How can a small protein grip a surface where greasy side chains lie among charges of both signs? This site on an HTH marR-type domain-containing protein from Actinomycetes poses that problem: leucines, valines and prolines are interspersed with arginines and glutamates, so a binder that covers one kind must also accommodate the other.

Target sequence: MSKQTRAELIEAITTAVVVFQEATDQVDATAAIELGVNRTDLACIGLLLRLGELTAGELAERTQLSPGATTAAIERLEGAGYAVRTRDEADRRRVLVRPTPLAESRVEQVYGPIRPAGQAILERYTRAELEVIHDFLVRGTKFQESEAARIRARG

Starting design, an 86-residue minibinder: MAWSMLTVDEAEVERLKRSLERAQKALGPEKKKKRALVAEGLALYQRYRALKAEADADDDASAELIQKMYDVVLQIRRTMIAIHYA

In silico complex, binder last:
């Protein structure tokens, strides 16, 4: 590693990004199997737990699902005991989707241990190294968002 | 989504606060257990803000402080769930 050319290092970083993305996807795929849900349902559970409650419309928007697919996902989550639908007490025209205690405990069991392990990885770097890592990730994110917009504009 | 479950996103915490405030306004005084949980959730939000201010003011904020912030957010999320079972 210390004897790589600059070009070889850039290529190694590019490859590492791809492998990192695939590894993250594999964690989510494994978690979905463990929880007895599909990947769409897992995404919905995660949003509900982080945001506390969502309308079906908000859930559809954030997951990029059609209204019909969203309803199907909500029904699967209710059947599994992970979500409930209720009327909003403040506006009875609104139906809110909420996570259950079961969803919270099962997701915490599966995902909870990852945070301290991931934090330990980052703790091995100096401040200057962390700043460089962060800068790369911010710039890479903006690049990816720009490319997604460019691709949509061609369509 | 693995990484999103492991971090604190300030915008998401602010949304939890807004949901608690809506519940506070909507719940009548007869809903004493639910109102107590809403008040608890809003107090936890203030604790989160204090911890965040402490972390932002300290260039060398400890891992312990960051872990405390995460734990408080988890408590807010659990409180949100508990309201419906009170």
């Amino acid at each position: 590693m210390s004897k790589q050319t600059r070009a070889e290092l850039i290529e190694a970083i590019t490859t590492a990004v791809v492998v990192f993305q695939e590894a993250t996807d594999q964690v989510d795929a494994t978690a979905a199997i463990e929880l007895g849900v599909n990947r769409t349902d897992l995404a919905c559970i995660g949003l509900l737990l982080r945001l506390g409650e969502l309308t079906a419309g908000e859930l559809a928007e954030r997951t990029q699902l059609s209204p019909g697919a969203t309803t199907a996902a909500i029904e699967r989550l209710e059947g599994a005991g992970y979500a409930v639908r209720t009327r909003d007490e403040a506006d009875r025209r609104r139906v809110l989707v909420r996570p259950t205690p079961l969803a919270e405990s099962r997701v915490e069991q599966v995902y909870g241990p990852i945070r301290p392990a991931g934090q330990a990885i980052l703790e091995r770097y100096t401040r200057a190294e962390l700043e460089v890592i962060h800068d790369f990730l911010v710039r890479g994110t903006k690049f990816q968002e720009s490319e997604a917009a460019r691709i949509r504009a061609r369509g | 989504m693995a990484w999103s479950m492991l971090t604190v996103d300030e915008a998401e915490v602010e949304r939890l606060k807004r949901s608690l405030e809506r519940a506070q306004k909507a719940l009548g005084p007869e809903k004493k257990k639910k109102r107590a949980l809403v008040a608890e959730g809003l107090a936890l939000y203030q604790r989160y803000r204090a911890l965040k201010a402490e972390a932002d003011a300290d260039d060398d904020a400890s891992a312990e402080l960051i872990q405390k912030m995460y734990d408080v957010v988890l408590q807010i999320r659990r409180t949100m769930i508990a309201i419906h079972y009170a």

The binder meets the target mainly through its N-terminal loop, helix 1 and helix 3. Each variant is made from the best design so far and compared with it. All structures and all changes in binding are computed predictions, with no measurement to confirm them.

## Variant 1: L6I

What happens when L6I moves a side-chain branch in the binder's N-terminal loop?

Prediction: The mutation is expected to be harmless, but it is not kept. Like leucine, Ile6 rests against target Ile114 and Arg115, and its backbone still hydrogen-bonds to Arg115. Either hydrophobic shape appears to fit.

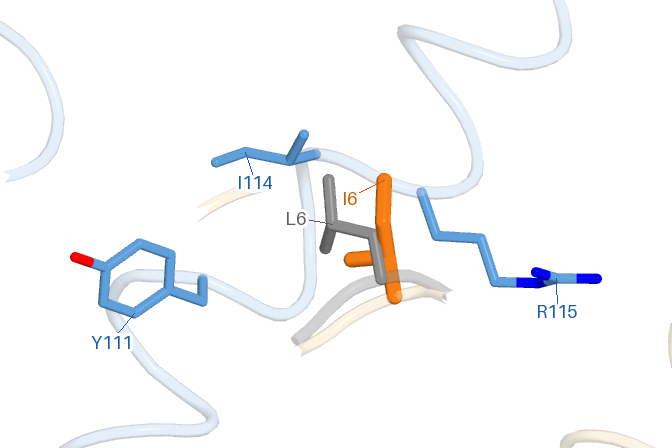
L6I beside target Tyr111, Ile114 and Arg115, with the old side chain gray, the new one orange and target residues blue. Each close-up shows one of several predicted models, with close polar atoms joined by dashes; some don't hold up in repeat predictions, and the text doesn't count them.

## Variant 2: M80P

How does the binder respond to M80P in helix 3?

Prediction: This variant is strongly disfavored by the calculation. Binder Met80 lies against target Gly52, whereas the proline variant cannot be placed reliably on the target. Proline lacks the amide hydrogen a helix needs, so it may distort helix 3.

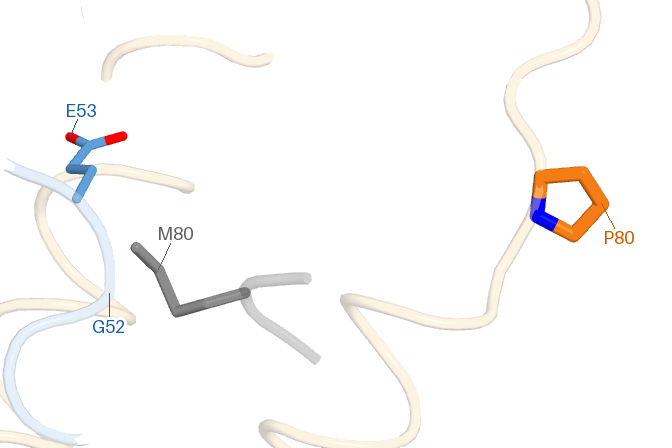
M80P laid onto the earlier design's pose, near target Gly52 and Glu53.

## Variant 3: M5Y and Y70F

What follows from pairing M5Y in the N-terminal loop with Y70F in helix 3?

Prediction: The modelled interaction gets stronger, and both mutations are carried forward. Binder Met5 touches target Gly46, Leu49, Arg50 and Tyr111. Tyr5 retains Leu49, reaches Val107 and hydrogen-bonds to Glu108, plausibly because a ring tipped with a hydroxyl suits a greasy patch with an acidic edge. Binder Phe70 leans on target Arg115 as tyrosine does. Nearby, binder Leu6 gains target Tyr111, while binder Trp3 loses target Phe20. Neither mutation can be credited alone.

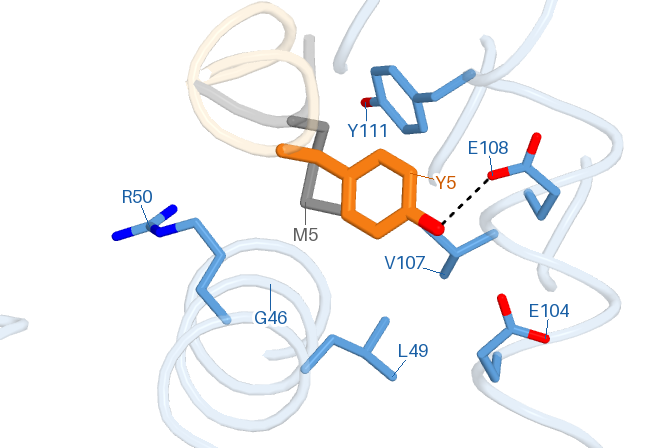
M5Y among target residues including Leu49, Val107, Glu108 and Tyr111.

## Variant 4: E12D

Does shortening an acid in helix 1 with E12D matter?

Prediction: The modelled interaction is essentially unchanged, and the mutation is set aside. Binder Asp12 preserves glutamate's salt bridge to target Arg50 and its contact with Arg50 and Leu51, so the shorter reach seems sufficient.

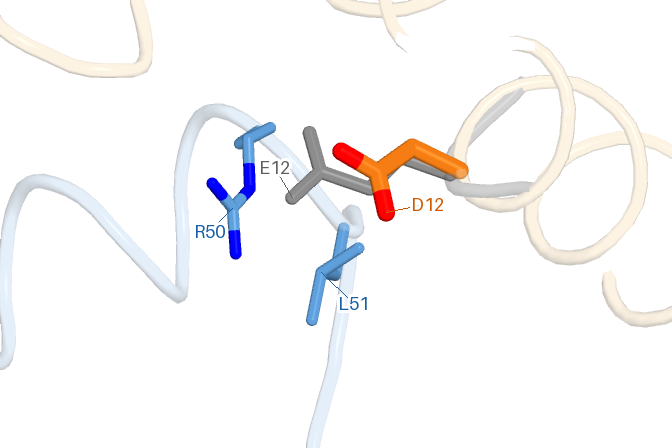
E12D next to target Arg50 and Leu51.

## Variant 5: Y5P and Y85T

What if Y5P in the N-terminal loop and Y85T in helix 3 replace two tyrosines?

Prediction: The pair is expected to be harmful. Binder Pro5 still touches target Val107 but gives up Leu49 and the hydrogen bond to Glu108. Binder Ala2 also loses target Tyr111, and binder Leu6 loses target Ile114 and its backbone bond to Arg115. Binder Thr85 retains target Pro101. This suggests that proline reshapes the loop, although Y85T may contribute.

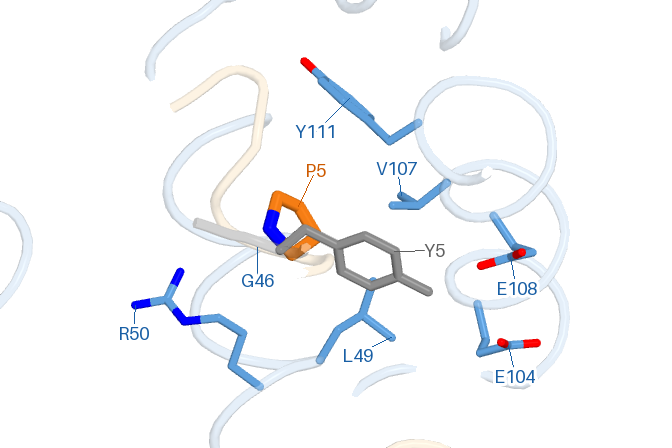
Y5P with target residues including Leu49, Val107 and Glu108.

## Variant 6: I81W

What does the larger side chain of I81W do in helix 3?

Prediction: The modelled interaction gets much weaker. Binder Ile81 fits against target Pro99, Thr100, Pro101 and Glu104. Trp81 trades Thr100 and Pro101 for Leu49 and Gly52, and binder Arg78 stops packing against target Glu104. The indole is probably too bulky to sit where isoleucine does.

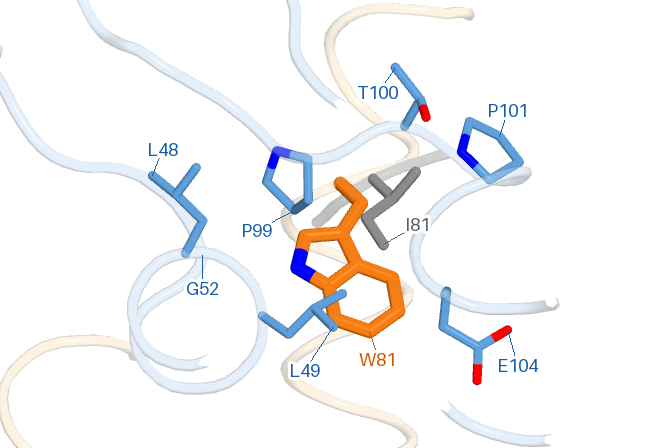
I81W near target Leu49, Gly52, Pro99, Thr100, Pro101 and Glu104.

## Variant 7: R77M and M80V

How do R77M and M80V, a turn apart in helix 3, fare together?

Prediction: This variant underperforms badly in silico. Binder residue 77 moves from target Arg50 to Leu49. Binder Met80, which covers target Gly52 and Glu53 in the best design so far, becomes a valine that only grazes Gly52. The N-terminal loop also rearranges, losing contacts with target Leu49 and Tyr111 while gaining others. Valine's short reach and lower helix propensity could matter, but the two mutations are not separated.

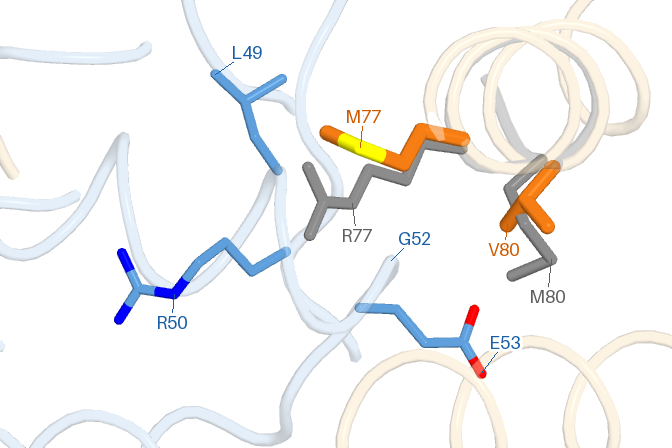
R77M and M80V beside target Leu49, Arg50, Gly52 and Glu53.

## Variant 8: E12D and R22Y

What results when E12D is combined with R22Y in helix 1?

Prediction: The calculation has no clear preference, so neither is kept. Binder Asp12 still pairs with target Arg50. Binder Tyr22 replaces arginine's salt bridge to target Asp88 with a hydrogen bond and packing, retains Ala90, and removes a positive charge near Arg94. Binder Ser19 loses its bond to target Glu53. These gains and losses may cancel.

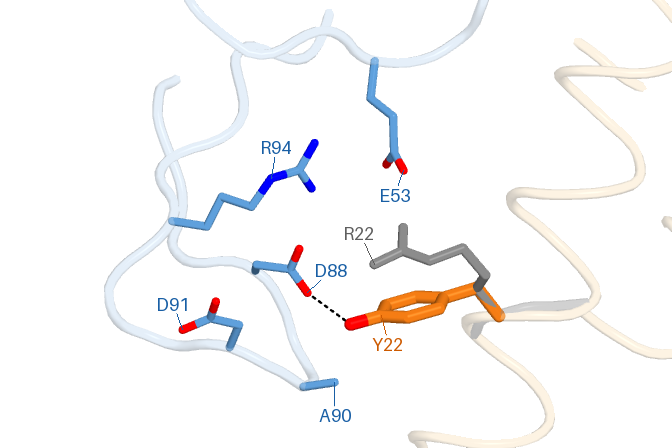
R22Y with target residues including Asp88, Ala90 and Arg94.

## Variant 9: S4D

What is the effect of adding a negative charge to the N-terminal loop with S4D?

Prediction: Computed binding stays about level, and serine remains. Binder Ser4 hydrogen-bonds to target Arg50, and Asp4 makes a salt bridge instead. The cost of drawing a charge out of water may offset the added attraction.

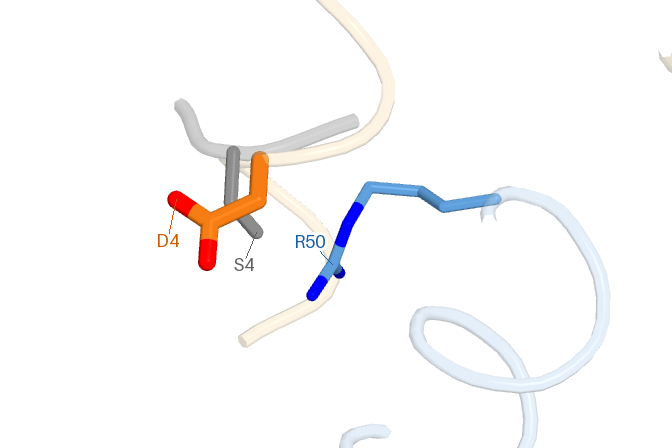
S4D beside target Arg50.

## Variant 10: H84Y

How does H84Y, near the end of helix 3, affect the design?

Prediction: It is harmless in silico, though not adopted. Binder His84 touches and hydrogen-bonds to target Arg98. Tyrosine drops that bond but spreads across the target's Val84, Thr86 and Arg98, apparently an even exchange.

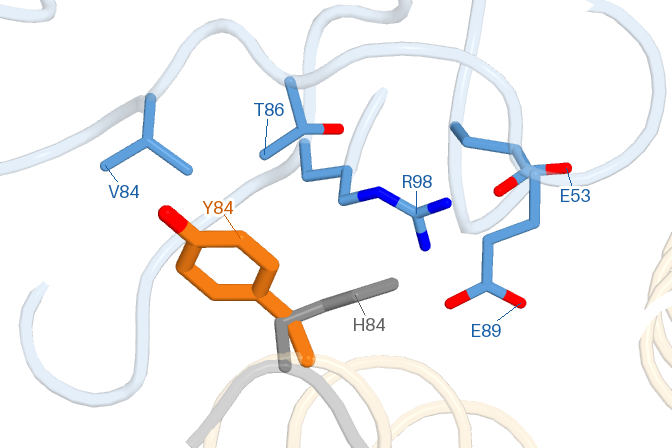
H84Y with target residues including Val84, Thr86 and Arg98.

## Variant 11: M1R and T7W

What happens when the N-terminal loop takes both M1R and T7W?

Prediction: The combination is expected to be very harmful. In the best design so far, both positions only brush the target. Arg1 is similarly loose, and Trp7 finds no lasting partner. Between them, however, binder Tyr5 loses target Leu49 and Glu108, and binder Leu6 loses target Tyr111. Despite some new contacts elsewhere, one or both mutations probably unseat the loop.

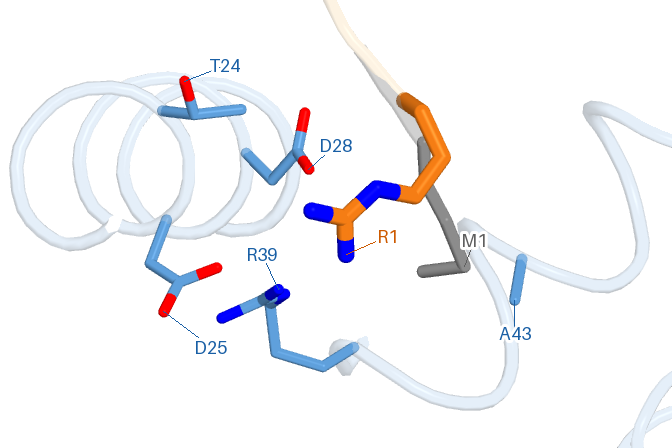
M1R near target residues including Asp28, Arg39 and Ala43.

## Variant 12: R22K and F70Q

How do R22K in helix 1 and F70Q in helix 3 perform?

Prediction: The calculation disfavors them. Binder Lys22 has no steady contact, giving up arginine's hold on target Asp88 and Ala90. Binder Gln70 still meets target Arg115, but binder Leu6 loses its backbone bond to that arginine, and the loop loses contacts with target Leu49 and Tyr111. A ring at position 70 may help position Arg115, though either mutation could be responsible.

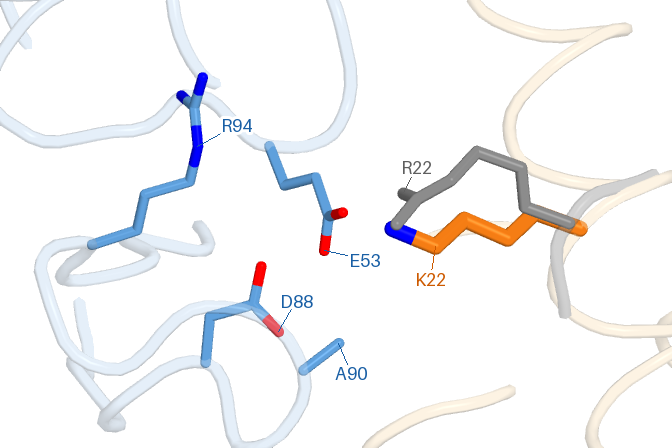
R22K near target Glu53, Asp88, Ala90 and Arg94.

## Variant 13: M1L and S19D

What comes of M1L at the N-terminus together with S19D in helix 1?

Prediction: The modelled interaction gets weaker. Binder Leu1, like methionine, only skims target Asp28 and Ala43. Binder Asp19 loses serine's hydrogen bond to target Glu53, and farther along, binder Arg22 and Ala26 lose their respective links to target Asp88 and Ala90. Repulsion between the new acid and Glu53 is a plausible cause, although S19D is not tested alone.

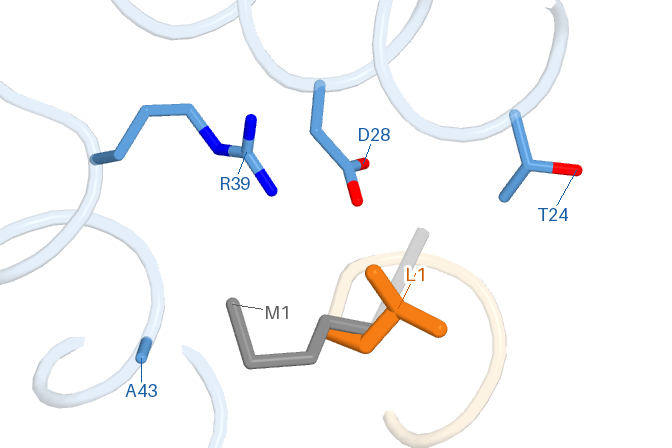
M1L near target Thr24, Asp28, Arg39 and Ala43.

## Variant 14: L6I and H84Y

What do L6I in the loop and H84Y in helix 3 do in combination?

Prediction: Together they are again expected to be harmless, and neither is retained. Binder Ile6 preserves leucine's contacts with target Tyr111, Ile114 and Arg115, while binder Tyr84 lies on target Arg98 without histidine's hydrogen bond.

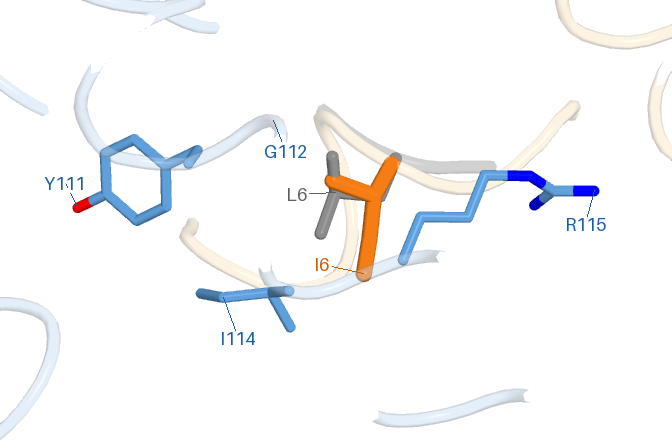
L6I beside target Tyr111, Gly112, Ile114 and Arg115.

## Variant 15: E12A

What if E12A removes an acid from helix 1?

Prediction: Modelled binding hardly changes, and glutamate stays. Binder Ala12 loses the salt bridge to target Arg50 and most contact with Arg50 and Leu51. Binder Asp9 now pairs with that arginine, which may compensate.

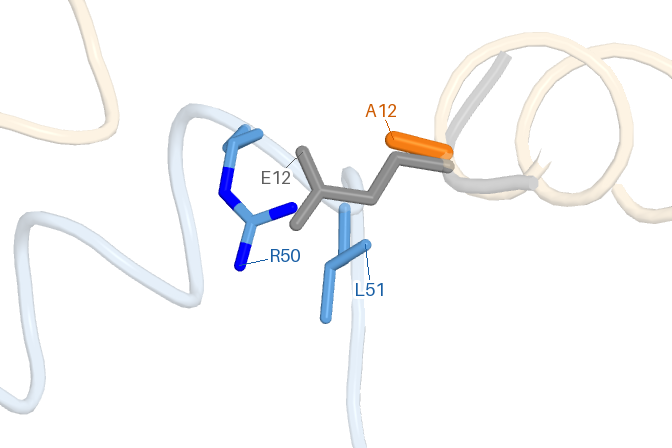
E12A next to target Arg50 and Leu51.

## Variant 16: S4E

How does a longer acid, S4E, behave in the N-terminal loop?

Prediction: It performs about equally in silico and is not kept. Binder Glu4 touches target Arg50 without serine's hydrogen bond or a salt bridge, suggesting that a polar bond here is optional.

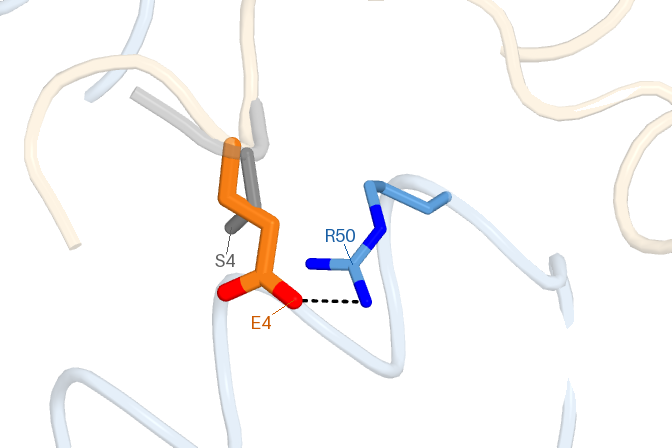
S4E beside target Arg50.

## Variant 17: R15Y

What happens when R15Y exchanges a charge for a ring in helix 1?

Prediction: The mutation is expected to be helpful and is carried forward. Binder Arg15 forms a salt bridge with target Glu58 but sits near the like-charged Arg62. Tyr15 hydrogen-bonds to Glu58 instead, keeps Leu51 and the bond to the Glu53 backbone, and adds Leu54. Extra hydrophobic contact and relief of repulsion probably explain the gain.

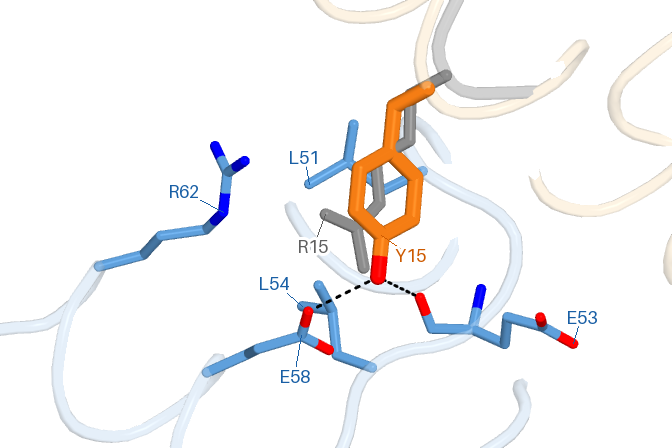
R15Y among target Leu51, Glu53, Leu54, Glu58 and Arg62.

## What this target wants

The overall best design carries M5Y, R15Y and Y70F, and it outperforms the starting design in silico.

Final sequence: MAWSYLTVDEAEVEYLKRSLERAQKALGPEKKKKRALVAEGLALYQRYRALKAEADADDDASAELIQKMFDVVLQIRRTMIAIHYA

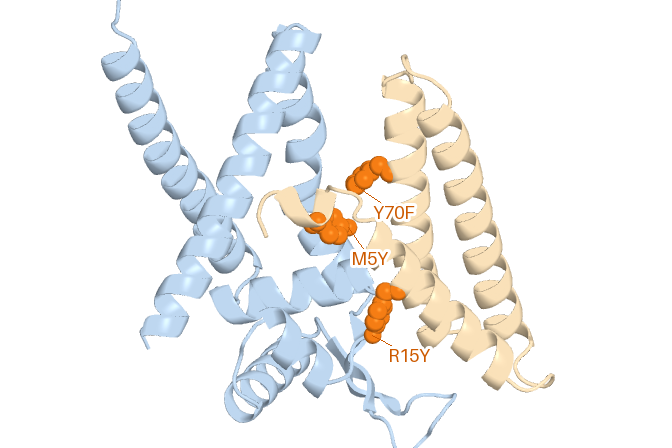
The final complex, with the target pale blue, the binder pale orange and the side chains changed by M5Y, R15Y and Y70F as orange spheres.

The predictions favor side chains that cover the target's hydrophobic patches while hydrogen-bonding to neighboring acids. Binder Tyr15 is the clearest case. Binder Tyr5, favored together with Phe70, fits the same pattern over target Leu49 and Val107, although its partner in the final model is Glu104 rather than Glu108.

Elsewhere on the binder, the calculations favor leucine or isoleucine at 6, isoleucine at 81 against the target's Pro99 to Pro101 loop, and keeping Arg77 with Met80. Less directly, they support serine at 19, arginine or tyrosine at 22, and a ring at 70. Positions 4, 12 and 84 tolerate the substitutions tried, and adding a salt bridge to target Arg50 brings no predicted gain.

The predictions argue most clearly against proline at binder position 80 and tryptophan at 81. Paired mutations also caution against proline at 5, an acid facing target Glu53, and large replacements at 1 and 7, where even loosely attached residues may disturb their neighbors' contacts.